User: What surface does the binder cover? The target is a DUF4911 domain-containing protein from Candidatus Avacidaminococcus intestinavium, possibly just one domain of it, and the binder is a 70-residue minibinder.

Target: MINSSGIVYAKVQKAEIADVTRIMEGYEHLALVSTINASDGIIKLLGTPDTVADVLLILNNLPFAVEILENFREGE

Starting binder: SNPRGIAIFIYFIKIFFKLAKEKKLSKGEQDKLWPIAKKILAKVVKENPSSSPEEIAKLFEKEMKKLLGQ

Computed backbone of the complex, before any changes:
């Protein structure tokens, strides 16, 4: 999916939020991870147009479930 | 973009969580192991600059298994 903003929203189990944060911080600062809704496991990965492809590649290869939220609207 | 580095990092993630599951490590134990595992990976990569990501992954897993007593 084309992502020109560099922003990715995802849903993970609450217990995996810290894992995603550590992963994204552990390799060249690909994205800043912030939690949108901890109880629902919704996170925002703030990358750039230059890093977002690598962010998505990593997310799709994690050994736990990650749901990419392509139509998520923050603040509605 | 660094395709070799990304491939190595994806292997690192997969091996780390596979071994954590096999050893039934708690989240706290995983938190403590993560920085140690990163140092091991960095050393393997530095010592093997021409090796493929697959070869790096095999060496990394071997070192991790020695650390974890397998």
């Amino acid at each position: 999916m084309i992502n020109s903003s560099g922003i990715v929203y995802a849903k993970v189990q609450k217990a995996e939020i810290a894992d995603v944060t550590r992963i994204m911080e552990g390799y060249e600062h690909l994205a800043l991870v912030s939690t949108i809704n901890a109880s629902d496991g919704i996170i925002k990965l703030l990358g750039t147009p230059d890093t977002v492809a690598d962010v998505l590649l990593i997310l799709n290869n994690l050994p736990f479930a990650v749901e990419i939220l392509e139509n998520f609207r923050e603040g509605e | 973009s660094n395709p070799r580095g990304i491939a190595i990092f994806i292997y690192f993630i997969k091996i780390f969580f596979k071994l954590a599951k096999e050893k039934k490590l708690s989240k706290g134990e995983q938190d403590k192991l993560w920085p140690i595992a990163k140092k091991i990976l960095a050393k393997v990569v530095k010592e093997n600059p021409s090796s493929s990501p697959e070869e790096i992954a095999k060496l990394f897993e071997k070192e991790m298994k020695k650390l974890l007593g397998q």

Expert: It covers parts of two target helices and their adjoining loops. Ile23, Tyr27, Leu57, Ile58, Leu62 and Pro63 form a largely hydrophobic patch, bordered by Asp19, Arg22, Asp54 and Asn61. The binder's first helix lies across this patch, while its second meets Asp19, Arg22 and Ile23. All structures and binding effects here are computed, not measured, and may be mistaken.

User: The first candidate makes two swaps in the binder's first helix, I6M and I10E. Ile6 rests against the target's Tyr27 and Asp54, and Ile10 against Leu57, Ile58 and Asn61. Is the interaction likely to be reinforced?

Expert: No, it is likely badly undermined, and no reliable bound arrangement emerges. Burying a charged glutamate against Leu57 and Ile58 is a plausible cause, though the methionine may contribute.

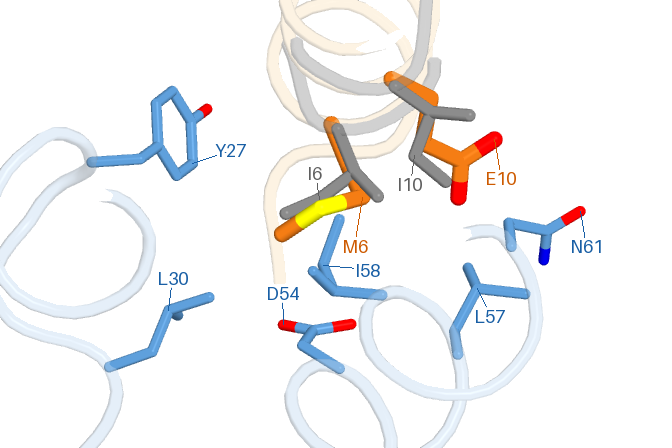
I6M and I10E near the target's Tyr27, Asp54, Leu57 and Ile58, with old side chains gray, new ones orange and target residues blue. Dashes in these pictures mark polar contacts in a single prediction; only those that persist from model to model count as bonds in the text.

User: Is G5D with I6T an improvement or a regression? Gly5 only grazes the target's Tyr27, while Ile6 leans on Tyr27 and Asp54.

Expert: A predicted regression. Asp5 sits near the target's Glu28, another negative charge, and the smaller Thr6 hardly reaches Asp54 and Leu57. Repulsion, lost packing or both could be responsible.

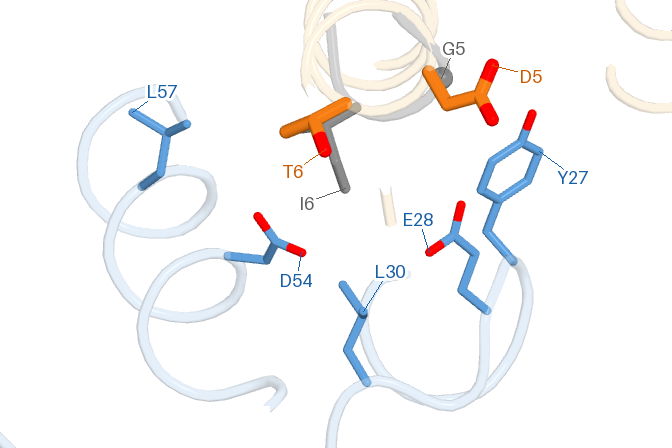
G5D and I6T beside the target's Tyr27, Glu28, Asp54 and Leu57.

User: Phe9, also in the first helix, packs against the target's Ile23, Gly26, Tyr27 and Ile58. Does F9H strengthen binding?

Expert: Yes, predicted binding is stronger, and this becomes the best design so far. His9 keeps the Tyr27 contact and hydrogen-bonds to the backbone of Ile23, while the binder's Ile6 gains contact with Ile58. A ring that also satisfies a backbone group seems to outweigh the packing it gives up.

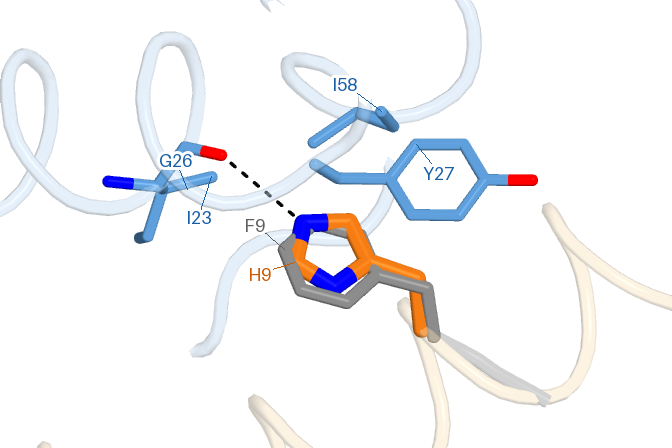
F9H among the target's Ile23, Gly26, Tyr27 and Ile58.

User: Further along that helix, Phe17 lies against the target's Asp19 and Pro63. Is F17Y likely to reinforce the interaction?

Expert: Yes, likely reinforced, so Tyr17 is carried forward with His9. It keeps both contacts and adds hydrogen bonds to Asp19 and Arg22. Tyrosine probably suits this boundary because its ring covers the proline while its hydroxyl meets the charged rim.

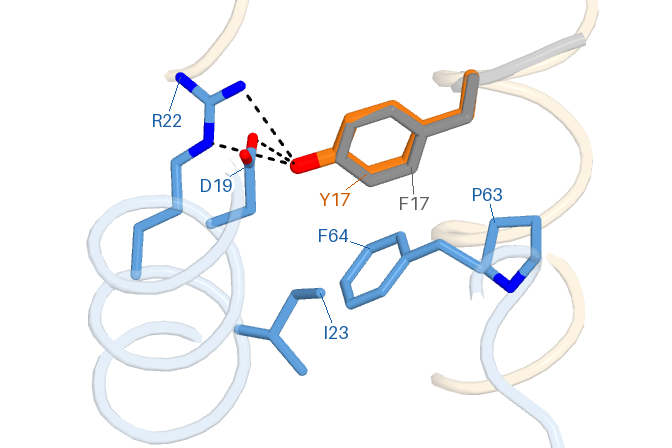
F17Y with the target's Asp19, Arg22 and Pro63.

User: Gly5 brushes the target's Tyr27, and Trp34, in the second helix, covers Arg22 and Ile23. How does G5K with W34F compare with the best design so far?

Expert: It is a predicted regression. Lys5 packs against Tyr27 and forms a salt bridge with Glu28, but Phe34 reaches only Arg22, and the binder's Ile10 loses Ile58. The lost hydrophobic contacts may cost more than the bridge returns, though neither swap can be blamed alone.

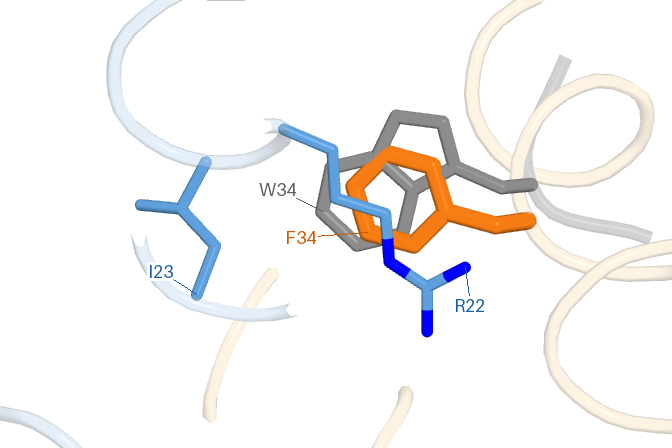
W34F beside the target's Arg22 and Ile23.

User: Does W34D alone, replacing that same ring over Arg22 and Ile23, strengthen binding?

Expert: No, predicted binding gets much weaker. Asp34 touches Arg22 and pairs with its charge, but leaves Ile23. Elsewhere, the binder's Gly5 gains a backbone hydrogen bond to Tyr27, and its Lys27 a salt bridge to Glu16. These polar gains apparently cannot replace tryptophan's broad nonpolar face.

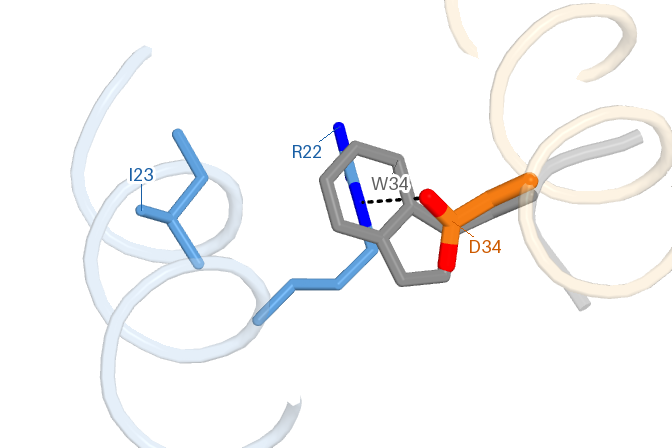
W34D next to the target's Arg22 and Ile23.

User: His9 bonds to the backbone of the target's Ile23 and rests on Tyr27. Is H9S likely to reinforce the interaction?

Expert: No, it is likely undermined. Ser9 still touches Tyr27 but lacks the backbone bond, probably because it is too short. The binder's Ile6 also shifts from Tyr27 to Leu30, and its Asn2 gains a hydrogen bond to Glu28. Polarity alone does not appear sufficient at position 9.

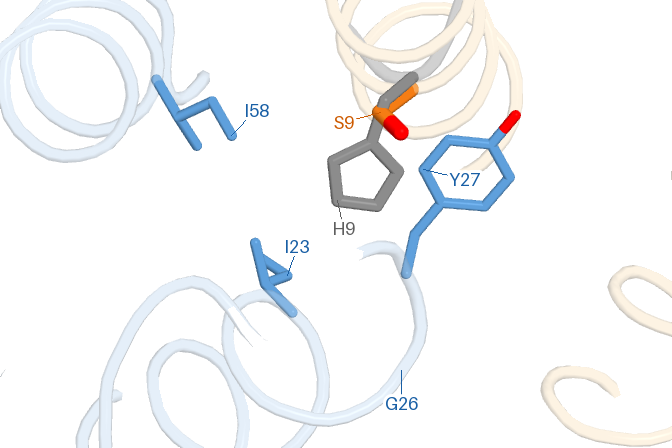
H9S near the target's Ile23, Gly26 and Tyr27.

User: Ile10 contacts the target's Leu57, Ile58 and Asn61, while Tyr17 bonds to Asp19 and Arg22 and lies against Asp19 and Pro63. Is I10L with Y17F an improvement or a regression?

Expert: A regression, as modelled. Leu10 keeps Leu57 and Ile58, but both it and the binder's Lys14 lose Asn61. Phe17 retains its packing and adds Phe64, yet makes neither hydrogen bond. That fits the earlier gain from the hydroxyl, although leucine may share the cost.

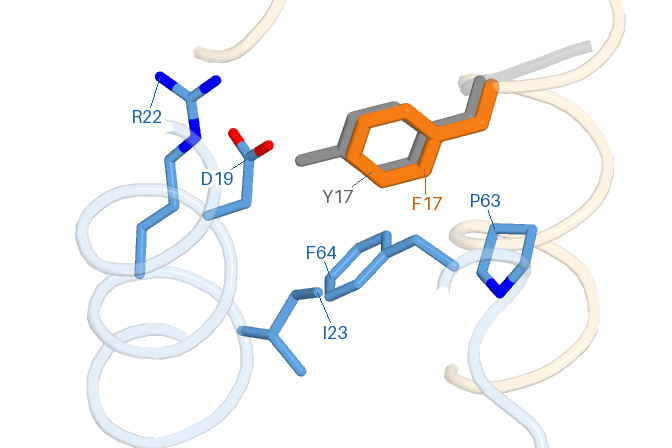
Y17F with the target's Asp19, Arg22, Pro63 and Phe64.

User: Ile13, in the middle of the binder's contact face, nestles against the target's Ile23, Leu62 and Pro63. Does I13R strengthen binding?

Expert: No, binding is predicted to be far weaker, and the binder has no dependable placement. A long, charged arginine presumably can neither fit nor stay hydrated among these hydrophobic residues.

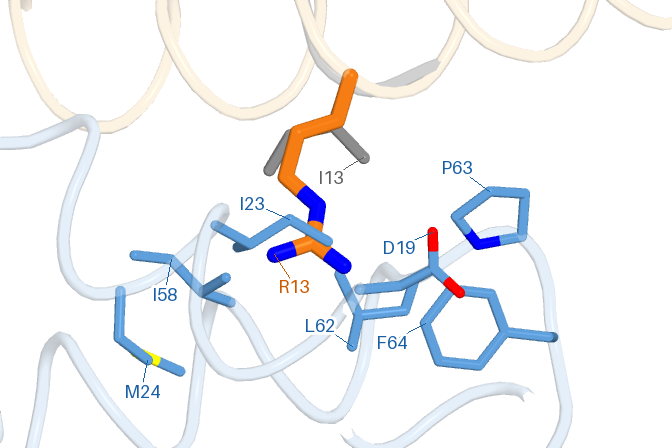
I13R laid onto the earlier design's pose, near the target's Ile23, Leu62 and Pro63.

User: In the second helix, the binder's Lys27 forms a salt bridge with the target's Asp19. Is K27R likely to reinforce the interaction?

Expert: No, it is likely left as is, and lysine stays. Arg27 keeps the bridge and bonds to the backbone of Ala15, while the binder's Gln30 gains a hydrogen bond to Arg22. However, Arg27 also approaches the positive Arg22, which may offset those gains.

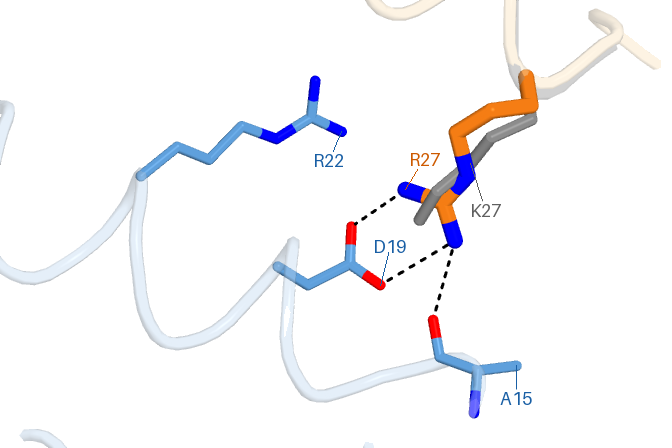
K27R beside the target's Ala15, Asp19 and Arg22.

User: Tyr17 has its hydrogen bonds to the target's Asp19 and Arg22, plus packing against Asp19 and Pro63. Is Y17Q an improvement or a regression?

Expert: A large predicted regression. Gln17 retains only the Pro63 contact. Glutamine can form hydrogen bonds in principle, but here it makes neither of tyrosine's. The ring probably provides both packing surface and the reach to place a polar group.

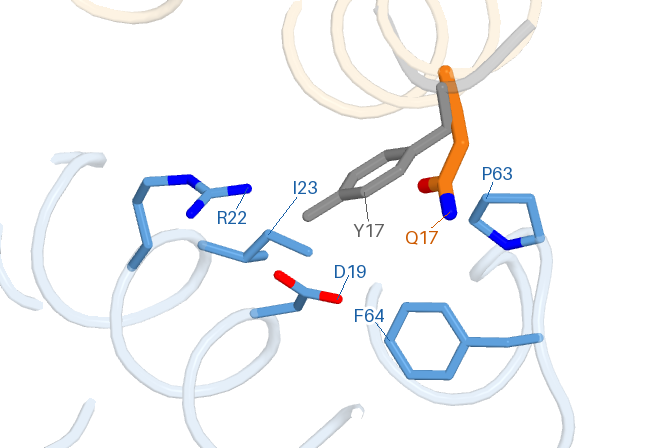
Y17Q near the target's Asp19, Arg22 and Pro63.

User: His9 holds the target's Ile23 backbone and touches Tyr27, and Lys14 rests against Asn61. Does H9Y with K14Q strengthen binding?

Expert: Yes, it strengthens predicted binding, and both swaps join the best design so far. Tyr9 keeps the backbone bond and packs against Ile23, Gly26, Tyr27 and Ile58, seemingly combining the advantages of histidine and phenylalanine. Gln14 hydrogen-bonds to the backbone of Asn61, and the binder's Lys38 settles against Gly26. The credit cannot be divided between the two swaps.

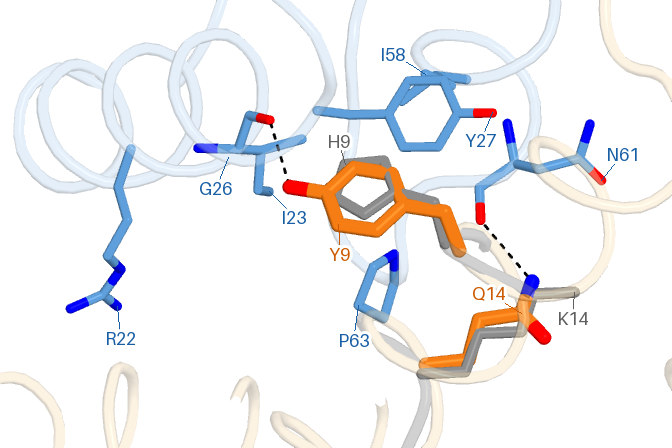
H9Y and K14Q with the target's Ile23, Gly26, Tyr27, Ile58 and Asn61.

User: The binder's Lys27 still pairs with the target's Asp19. Is K27P likely to reinforce the interaction?

Expert: No, the prediction is about unchanged, and the swap is not kept. Pro27 gives up the salt bridge and only skims Arg22, while the binder's Ile6 picks up Ile58. The bridge may be worth little, as is common for charge pairs exposed to water.

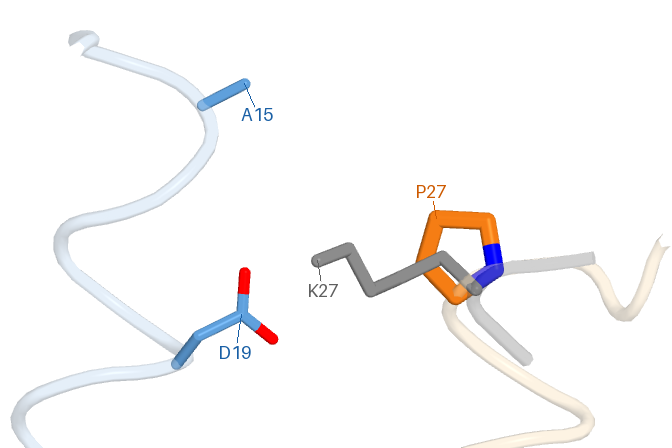
K27P near the target's Ala15 and Asp19.

User: Asn2, in a loop at the binder's start, lightly touches the target's Tyr27, and Trp34 spans Arg22 and Ile23. Is N2L with W34D an improvement or a regression?

Expert: The models show a large regression. Leu2 reaches Leu57, but Asp34 touches only Arg22, now without a salt bridge, and the binder's Ile10 loses Ile58. Since W34D alone fares similarly, losing tryptophan is the likely main cause.

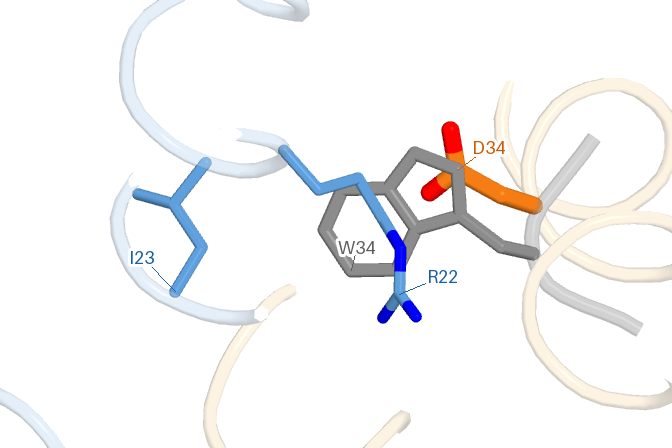
W34D alongside the target's Arg22 and Ile23.

User: In the second helix, Lys38 lies against the target's Gly26 and bonds to its backbone, while Ala42 has no lasting target contact. Does K38G with A42K strengthen binding?

Expert: No, predicted binding stays about the same, and neither swap is carried forward. Neither Gly38 nor Lys42 holds a steady contact with the target, which suggests that the link to Gly26 is dispensable.

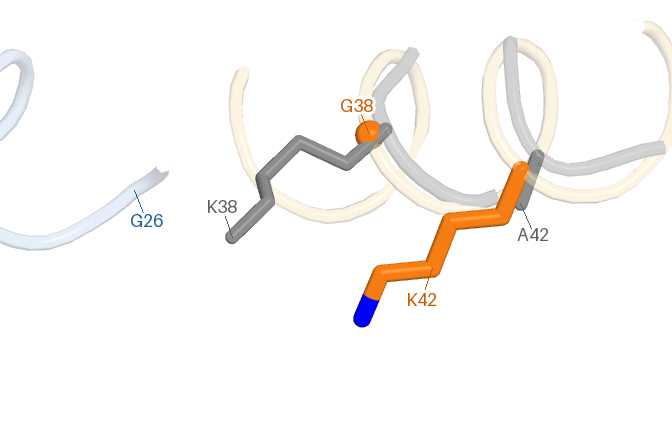
K38G and A42K with the target's Gly26.

User: Asn2 makes just that glancing contact with the target's Tyr27. Is N2Y likely to reinforce the interaction?

Expert: No, it is likely undermined, so asparagine stays. Tyr2 finds no stable contact with the target. So little is lost that the contacts do not explain the decline.

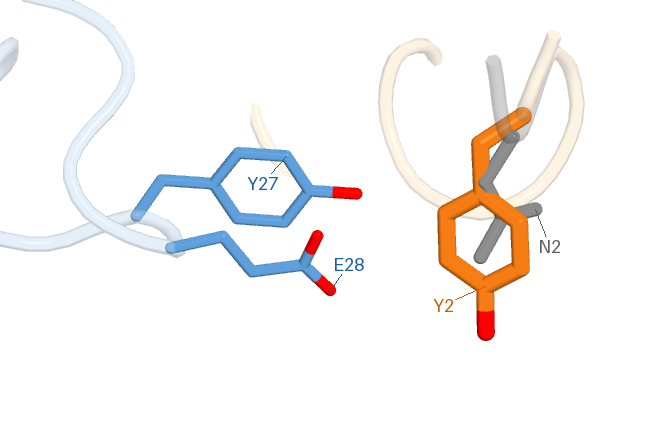
N2Y near the target's Tyr27 and Glu28.

User: Which design comes out best overall?

Expert: The one carrying F9Y, K14Q and F17Y relative to the start. It is predicted to bind far better than the starting design, with a confidently modelled interface.

Final binder: SNPRGIAIYIYFIQIFYKLAKEKKLSKGEQDKLWPIAKKILAKVVKENPSSSPEEIAKLFEKEMKKLLGQ

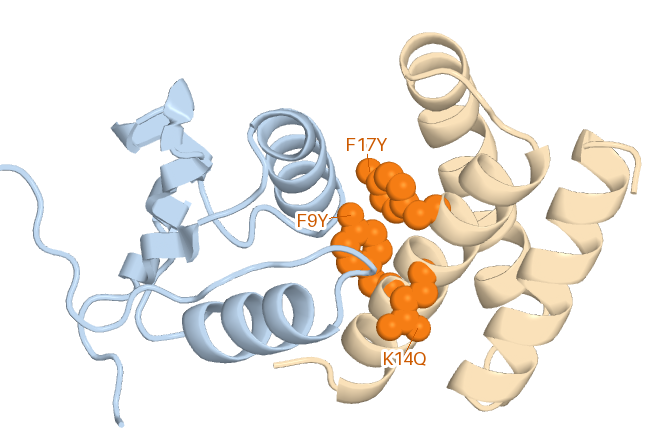
The final complex, with the target pale blue, the binder pale orange and side chains that differ from the start as orange spheres.

User: What does this target want from a binder?

Expert: The predictions favor a hydrophobic center flanked by rings that also form hydrogen bonds. Binder Ile13 fills the space by the target's Ile23, Leu62 and Pro63, and Trp34 covers Arg22 and Ile23. Ile6 and Ile10 extend the packing toward Tyr27, Leu57 and Ile58, though the evidence for them comes only from paired swaps.

At position 9, they favor a ring that bonds to the Ile23 backbone, with tyrosine in the best design, accompanied by Gln14 bonding to the Asn61 backbone. At position 17, they favor tyrosine, which packs against Pro63 and bonds to Asp19 and Arg22. Binder Asp31 also pairs with Arg22, but its importance is untested, while positions 27 and 38 appear tolerant.

The predictions argue against charge at position 13 and probably 10, smaller side chains at 34, short or ringless polar residues at 9 and 17, and tyrosine at 2. Above all, they discourage trading hydrophobic packing for a salt bridge at the rim.